Nanobody swaps against quinol monooxygenase YgiN

The target is quinol monooxygenase YgiN from Rubritalea.

Target sequence: MHVVATIIAKPESIDLVESELKKFIAPTLKEEGCIAYDLHRDNNNPATFVFYEEWSSKDLLDKHLQSPHLTAGLAAMDGHLESVVVLELTKY

Starting nanobody, numbered sequentially along the chain: QLQLVESGGGLVQAGGSLRLSCTASGSTGAMGWFRQGPGKEREFVAYINSSGSTTYYADSVKGRFTISRDNAKNTLYLQMNSLKSEDTAVYYCAALVTYPQLGLVWGKGTRVTVSS

Computed backbone of the complex, before any changes:
């Protein structure tokens, strides 16, 4: 299954959010069911970050969304985010 | 709206023990304990998944602290043994939420002071 996650940082927190999001990559790639986990920045909006993800199942995605490293990262970014939206997608 | 209330903080002598509780107003997914010491940033202490089957600890507390939960009571615990002065902090309960957005809900904290 494919996932697009959009994270919008507060303008004063772009560098902090970028740093914390990069920390997700290595531990997430080691998770069972992670097929792809690619972080991007919107070239026209530097506060907007996008993960392109692929997971082998919904259950393993749900385990990721409740993982200790995600929890730690959300705690570190608390007060620095405008929004976090996770879209679970069906490919046509 | 999910609410978290911590209790069990207090003054304790170095080498002593203390048990923190956190009661949630409803069912929760993964939960954790964080702490903020004087003049420090908030730091991770312990994590537990929704069933209670998987736990993780910060290196500084491993072997001394035990996280657990009682889902029938919507309550999270932190058993703190062999306390040190560097454990002095406000301890916060946190719960992961996915709706309406992915994020954390925090309690107001409970103060732990470890005297030497």
């Amino acid at each position: 299954m494919h996932v697009v996650a959009t994270i919008i940082a507060k303008p004063e927190s772009i560098d902090l959010v970028e740093s914390e999001l990069k920390k997700f990559i290595a531990p997430t790639l080691k998770e069972e069911g992670c097929i792809a986990y690619d972080l991007h920045r919107d070239n026209n909006n530097p506060a907007t970050f996008v993960f392109y993800e692929e997971w082998s199942s919904k259950d393993l995605l749900d385990k990721h969304l409740q993982s200790p490293h995600l929890t730690a990262g959300l705690a570190a970014m608390d007060g620095h985010l405008e929004s976090v939206v996770v879209l679970e997608l069906t490919k046509y | 709206q999910l609410q978290l209330v911590e209790s069990g903080g207090g003054l304790v002598q170095a080498g002593g023990s203390l048990r923190l509780s956190c009661t949630a107003s409803g069912s929760t997914g993964a939960m954790g304990w964080f702490r903020q010491g004087p003049g420090k940033e908030r730091e991770f202490v312990a994590y537990i998944n929704s069933s209670g089957s998987t736990t993780y600890y910060a290196d500084s507390v491993k072997g001394r602290f035990t996280i657990s939960r009682d889902n029938a009571k919507n309550t999270l615990y932190l058993q703190m043994n062999s306390l040190k002065s560097e454990d002095t902090a406000v301890y916060y309960c946190a719960a992961l939420v996915t709706y309406p957005q992915l994020g954390l809900v925090w309690g107001k904290g409970t103060r732990v002071t470890v005297s030497s």

All structures and binding outcomes here are computational predictions, and none has been measured.

1. Swapping binder Tyr56 to Ala, Leu102 to Asn and Leu104 to Pro is predicted to impair binding severely. In the starting design, Tyr56 rests on target Pro68, while the two CDR3 leucines cover target Leu70, Leu74, Ala75 and Val84. The mutant cannot be placed reliably on the target. Lost hydrophobic contact is a plausible cause, though no single swap can be blamed.

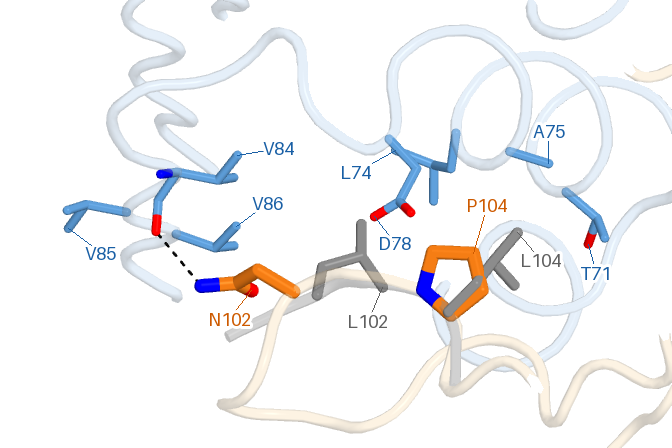
Leu102 to Asn and Leu104 to Pro near target Leu74, Ala75 and Val84, with old side chains gray, new ones orange and target residues blue. Each close-up shows one of several predicted models, with close polar atoms joined by dashes; a bond that most other predictions lack is treated as absent in the text.

2. Tyr47 to Gln, at the base of the binder's CDR2, is predicted to improve binding greatly. The tyrosine lies against target Gln66, Ser67 and Pro68. Glutamine keeps its hydrogen bond to the Gln66 backbone, but instead packs against and hydrogen-bonds to target Thr71. Binder Ser50 and Leu102 also gain backbone hydrogen bonds to target Gln66 and Val84, respectively, suggesting that the slimmer side chain lets the nanobody seat better. This becomes the best design so far.

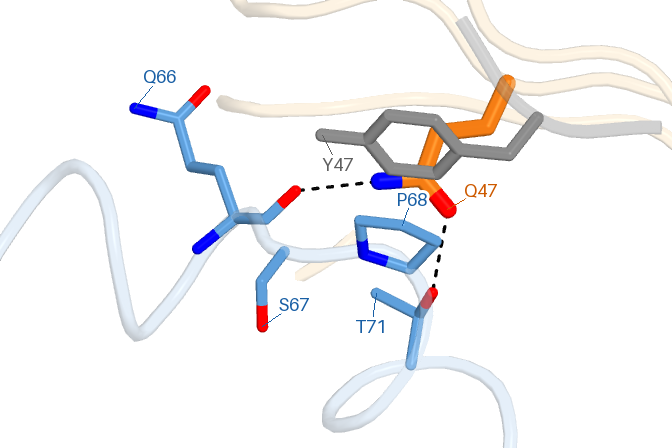
Tyr47 to Gln beside target Gln66, Ser67, Pro68 and Thr71.

3. Leu96 to Arg with Gln101 to Ser, both in CDR3, sharply impairs predicted binding. Leu96 normally touches target Leu65 and Gln66, and Gln101 meets the target strand at Ser83 and Val84. With no dependable model of the new complex, poor accommodation of the large, charged arginine is only one possibility.

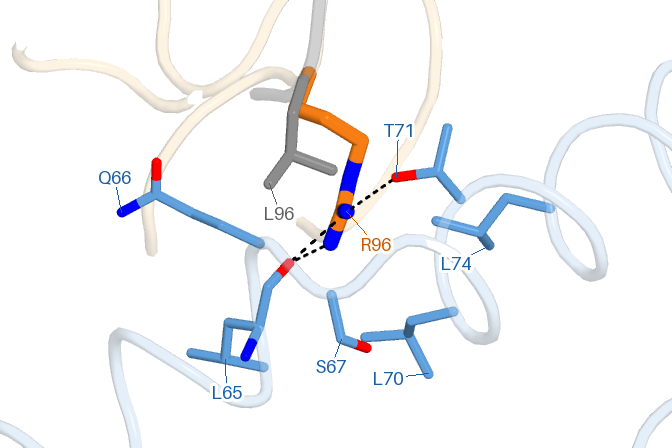
Leu96 to Arg near target Leu65, Gln66 and Leu70.

4. Gln47 to Phe with Gln101 to Ile leaves predicted binding about the same, and neither is kept. Phe47 still touches target Thr71 and Ile101 target Ser83, but both positions lose their hydrogen bonds. The salt bridge from binder Arg42 to target Asp78 also goes. New packing by binder Phe34 and Phe44 may compensate.

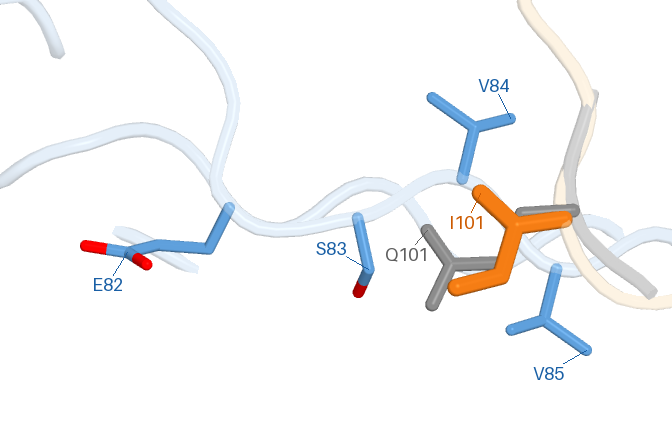
Gln101 to Ile beside target Ser83 and Val84.

5. Alone, Gln101 to Asn makes no appreciable difference to predicted binding. The shorter amide preserves the contacts with target Ser83 and Val84, including the hydrogen bond to the Val84 backbone. Gln101 stays in the best design so far.

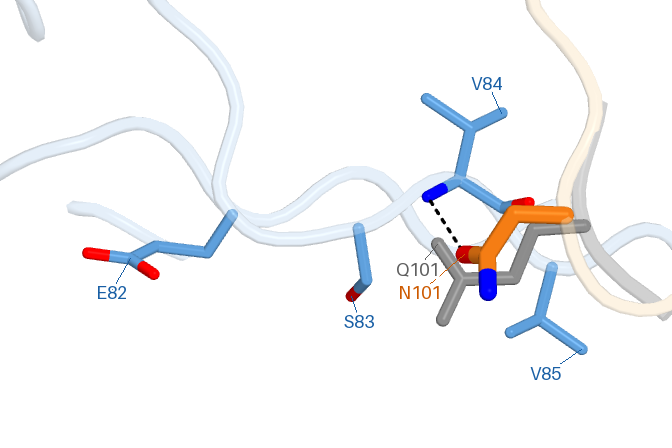
Gln101 to Asn along target Glu82 to Val85.

6. Gln47 to Tyr with Leu96 to Gln is predicted to impair binding heavily. Tyr47 abandons target Thr71 for its original contacts, and the backbone bond between binder Leu102 and target Val84 disappears. Gln96 adds a hydrogen bond to the target Leu65 backbone. Undoing mutant 2 could explain the loss, although Gln96 may contribute.

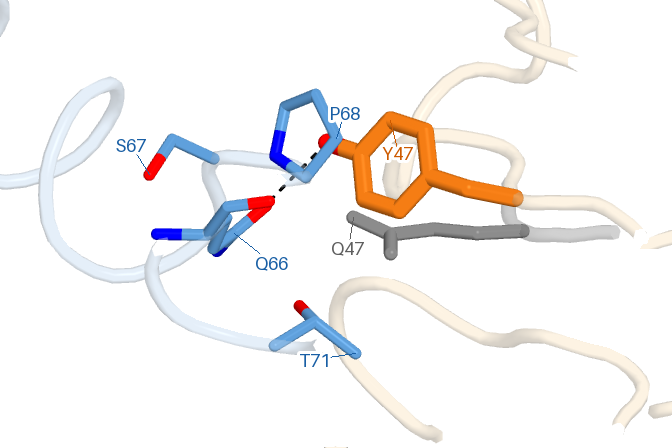
Gln47 to Tyr near target Gln66, Pro68 and Thr71.

7. Combining Ala30 to His, Pro100 to Phe and Gln101 to His greatly impairs predicted binding. Beforehand, Ala30 in CDR1 touches target Gln66, Gln101 bonds to target Val84, and Pro100 has no consistent partner. The mutant's placement is uncertain, so crowding by three aromatic rings or a reshaped CDR3 remains conjecture.

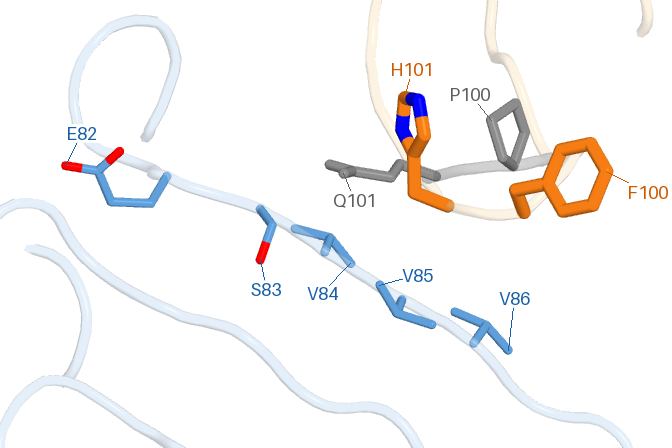
Gln101 to His and Pro100 to Phe along target Glu82 to Val86.

8. Pro100 to Leu, Gly103 to Asp and Leu104 to Val together are predicted to impair binding severely. Leu104 ordinarily covers target Leu74 and Ala75, while Gly103 only grazes Leu74. No reliable complex emerges. Valine may be too short, or replacing proline and glycine may disturb the loop.

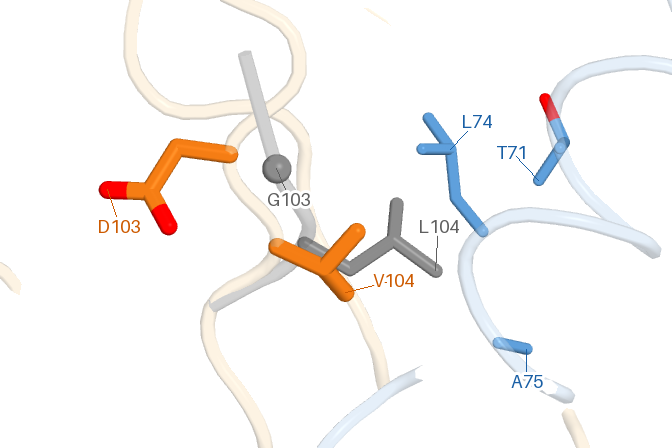
Leu104 to Val and Gly103 to Asp near target Thr71, Leu74 and Ala75.

9. Gly29 to Asp, Leu102 to Tyr and Gly103 to Arg together are predicted to improve binding. Tyr102 retains leucine's contacts with target Leu65, Leu74, Val84 and Val86, adds Leu70, and hydrogen-bonds to the Leu65 backbone. Binder positions 29 and 103 remain peripheral, and Gln101 loses its hold on target Val84. Tyrosine seems the likeliest contributor, though this mutant does not isolate it. All three swaps are carried forward.

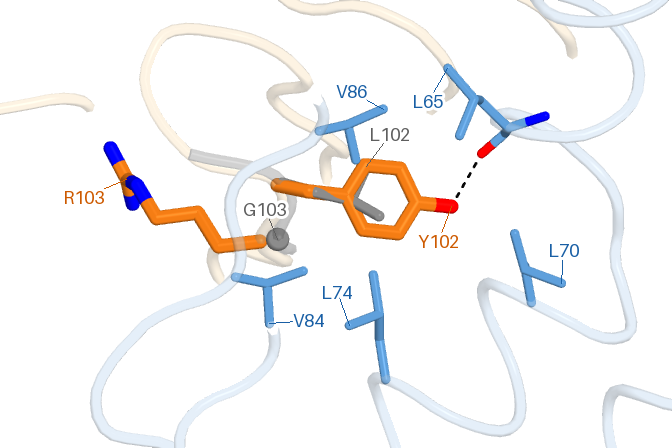
Leu102 to Tyr and Gly103 to Arg with target Leu65, Leu70, Leu74, Val84 and Val86.

10. With Leu104 to Gly, predicted binding is greatly impaired. Leucine packs against target Leu74 and Ala75, whereas glycine merely skims that helix. Binder Phe34 also loses target Ala75, and Arg42 its salt bridge. A substantial nonpolar side chain here appears to anchor this side of the interface.

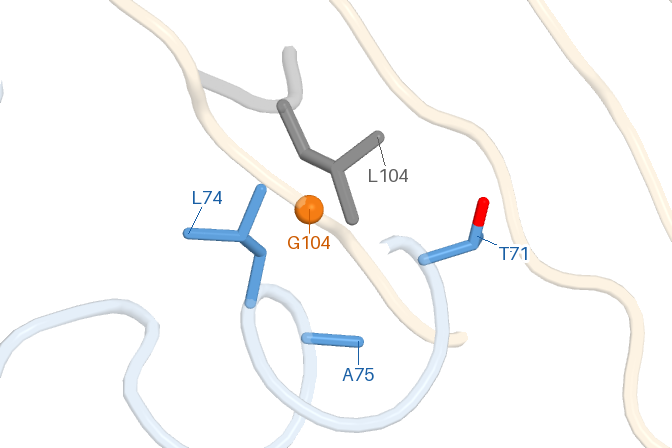
Leu104 to Gly opposite target Thr71, Leu74 and Ala75.

11. The mutant carrying Gln47 to Tyr, Asn49 to Ser and Gln101 to Asn is predicted to bind far less well. Tyr47 hydrogen-bonds to target Thr71 but lacks glutamine's bond to the target Gln66 backbone. Binder position 49 remains marginal, and Asn101 draws back from target Ser83. Reaching Thr71 is apparently not enough by itself.

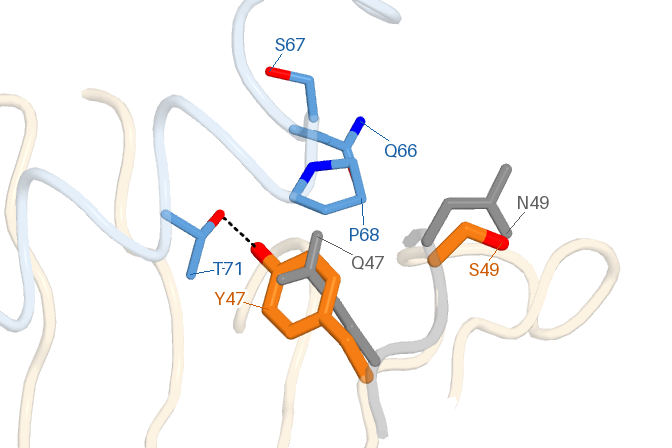
Gln47 to Tyr and Asn49 to Ser near target Gln66 and Thr71.

12. Tyr102 to Ser is predicted to impair binding drastically. The backbone bond and packing with target Val84 survive, but contacts with target Leu65, Leu70, Leu74 and Val86 vanish, including the Leu65 hydrogen bond. This single swap suggests that backbone pairing cannot replace a side chain filling the hydrophobic space between helix and strand.

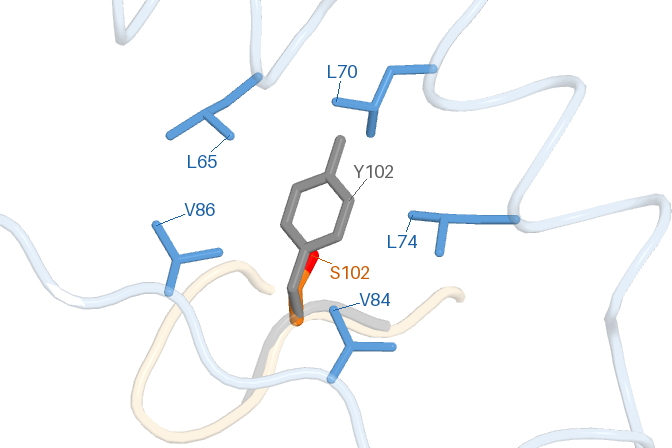
Tyr102 to Ser among target Leu65, Leu70, Leu74, Val84 and Val86.

13. Leu96 to Thr leaves predicted binding essentially unchanged and is not kept. Threonine gives up packing on target Gln66 and only brushes target Thr71 and Leu74, while binder Ala30 loses its bond to Gln66. Gains elsewhere may offset this: binder Phe34 and Leu104 reach Thr71, and Tyr99 bonds to target Glu88.

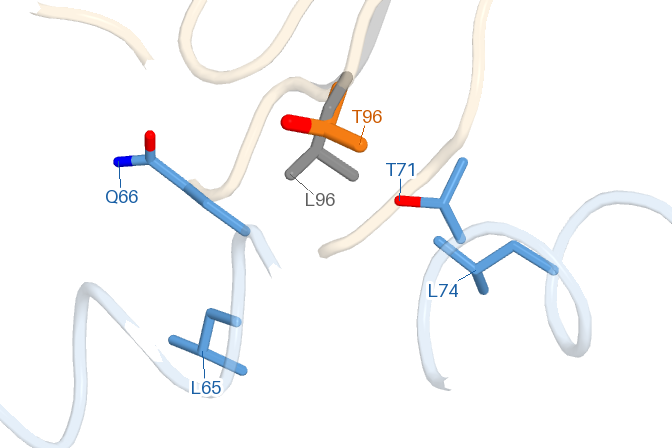
Leu96 to Thr near target Gln66, Thr71 and Leu74.

14. Ser50 to Arg with Tyr102 to His strongly impairs predicted binding. In CDR2, Arg50 keeps the backbone bond to target Gln66 but trades serine's side-chain bond for packing. His102 reproduces all of tyrosine's contacts. The contacts do not explain so large a loss, although histidine's greater polarity or arginine's bulk could matter.

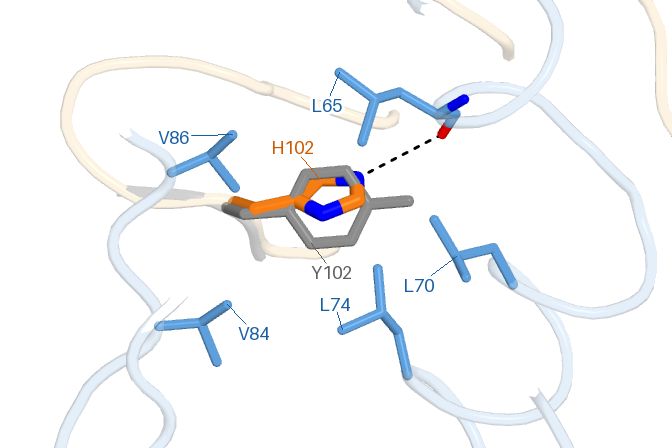
Tyr102 to His among target Leu65, Leu70, Leu74, Val84 and Val86.

15. Asn49 to Asp with Gln101 to Asn is predicted to improve binding, and both enter the best design so far. Position 49 hardly touches target Gln66 before or after, and Asn101 loosens the contact with target Ser83. Binder Tyr99 gains a hydrogen bond to target Glu88, but that bond also appears in mutants 13 and 14, so the cause remains unclear.

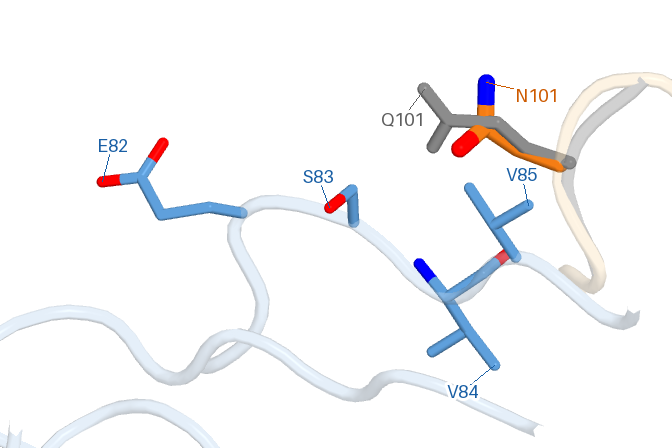
Gln101 to Asn beside target Ser83, Val84 and Val85.

16. Tyr99 to Asn, in CDR3, impairs predicted binding. Asparagine loses the hydrogen bond to target Glu88 and finds no lasting partner, probably because it is too short. Renewed contacts from binder Asn101 to target Ser83 and Val84 do not make up the difference.

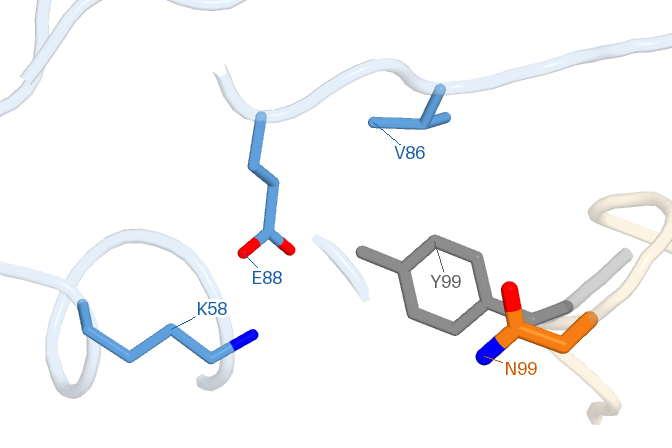
Tyr99 to Asn near target Lys58, Val86 and Glu88.

17. Tyr99 to Arg is predicted to impair binding. Arginine replaces tyrosine's hydrogen bond with salt bridges to target Asp62 and Glu88, but sits close to the positive target Lys58. Binder Tyr102 also loses its backbone bond with target Val84. Repulsion and lost pairing may outweigh the new bridges.

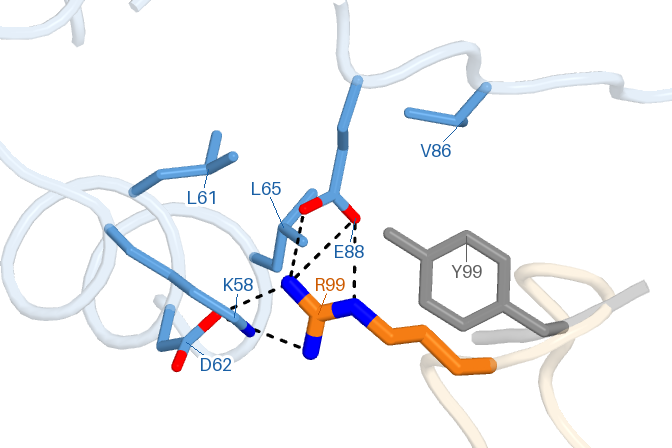
Tyr99 to Arg near target Lys58, Asp62 and Glu88.

18. Swapping Gln47 to Tyr, Asp49 to Ser and Thr98 to Gly greatly impairs predicted binding. Tyr47 spreads onto target Ser67 and Pro68 and loses the Thr71 hydrogen bond, while binder positions 49 and 98 lose their faint contacts. Binder Ser50 no longer bonds to target Gln66. Although Tyr99 gains partners, the ring at 47 may again unsettle the fit, possibly along with the other swaps.

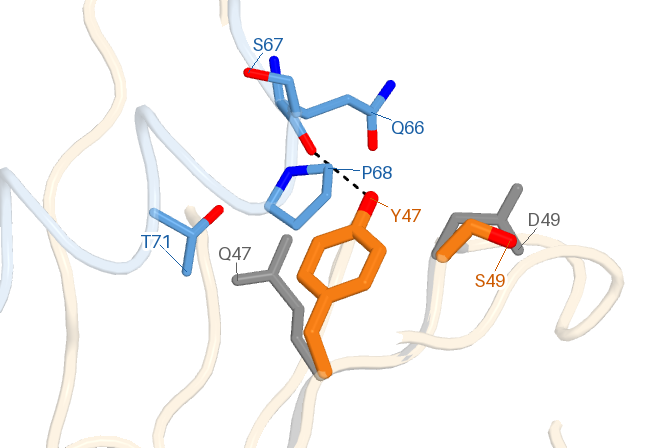
Gln47 to Tyr and Asp49 to Ser near target Gln66, Pro68 and Thr71, with the old binder overlaid on the new pose.

The best design overall is mutant 15, predicted to bind far better than the starting nanobody. It carries Gly29 to Asp, Tyr47 to Gln, Asn49 to Asp, Gln101 to Asn, Leu102 to Tyr and Gly103 to Arg.

Final sequence: QLQLVESGGGLVQAGGSLRLSCTASGSTDAMGWFRQGPGKEREFVAQIDSSGSTTYYADSVKGRFTISRDNAKNTLYLQMNSLKSEDTAVYYCAALVTYPNYRLVWGKGTRVTVSS

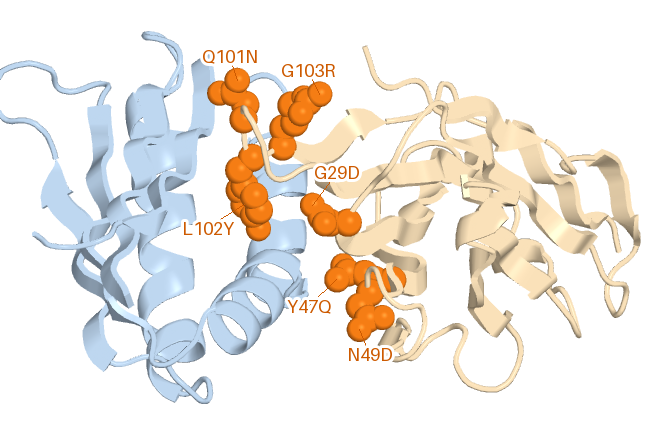
The final complex, with the target pale blue, the binder pale orange and side chains that differ from the start as orange spheres.

The predictions favor a binder that covers the target's hydrophobic patch and forms hydrogen bonds around it. Binder position 102 does best with tyrosine, which packs among target Leu65, Leu70, Leu74, Val84 and Val86 and bonds to the target backbone. Position 104 favors a sizeable nonpolar side chain, leucine, against target Leu74 and Ala75. Around this core, the preferred design has glutamine at 47 bridging target Gln66 and Thr71, a small serine at 50 bonding to Gln66, and a long, neutral tyrosine at 99 reaching target Glu88. Binder positions 96 and 101 tolerate some change.

The predictions disfavor cutting 102 or 104 down to a tiny residue and placing asparagine or arginine at 99. They also disfavor tyrosine at 47, although phenylalanine is tolerated there in one combination. Added salt bridges or hydrogen bonds do not by themselves ensure better predicted binding.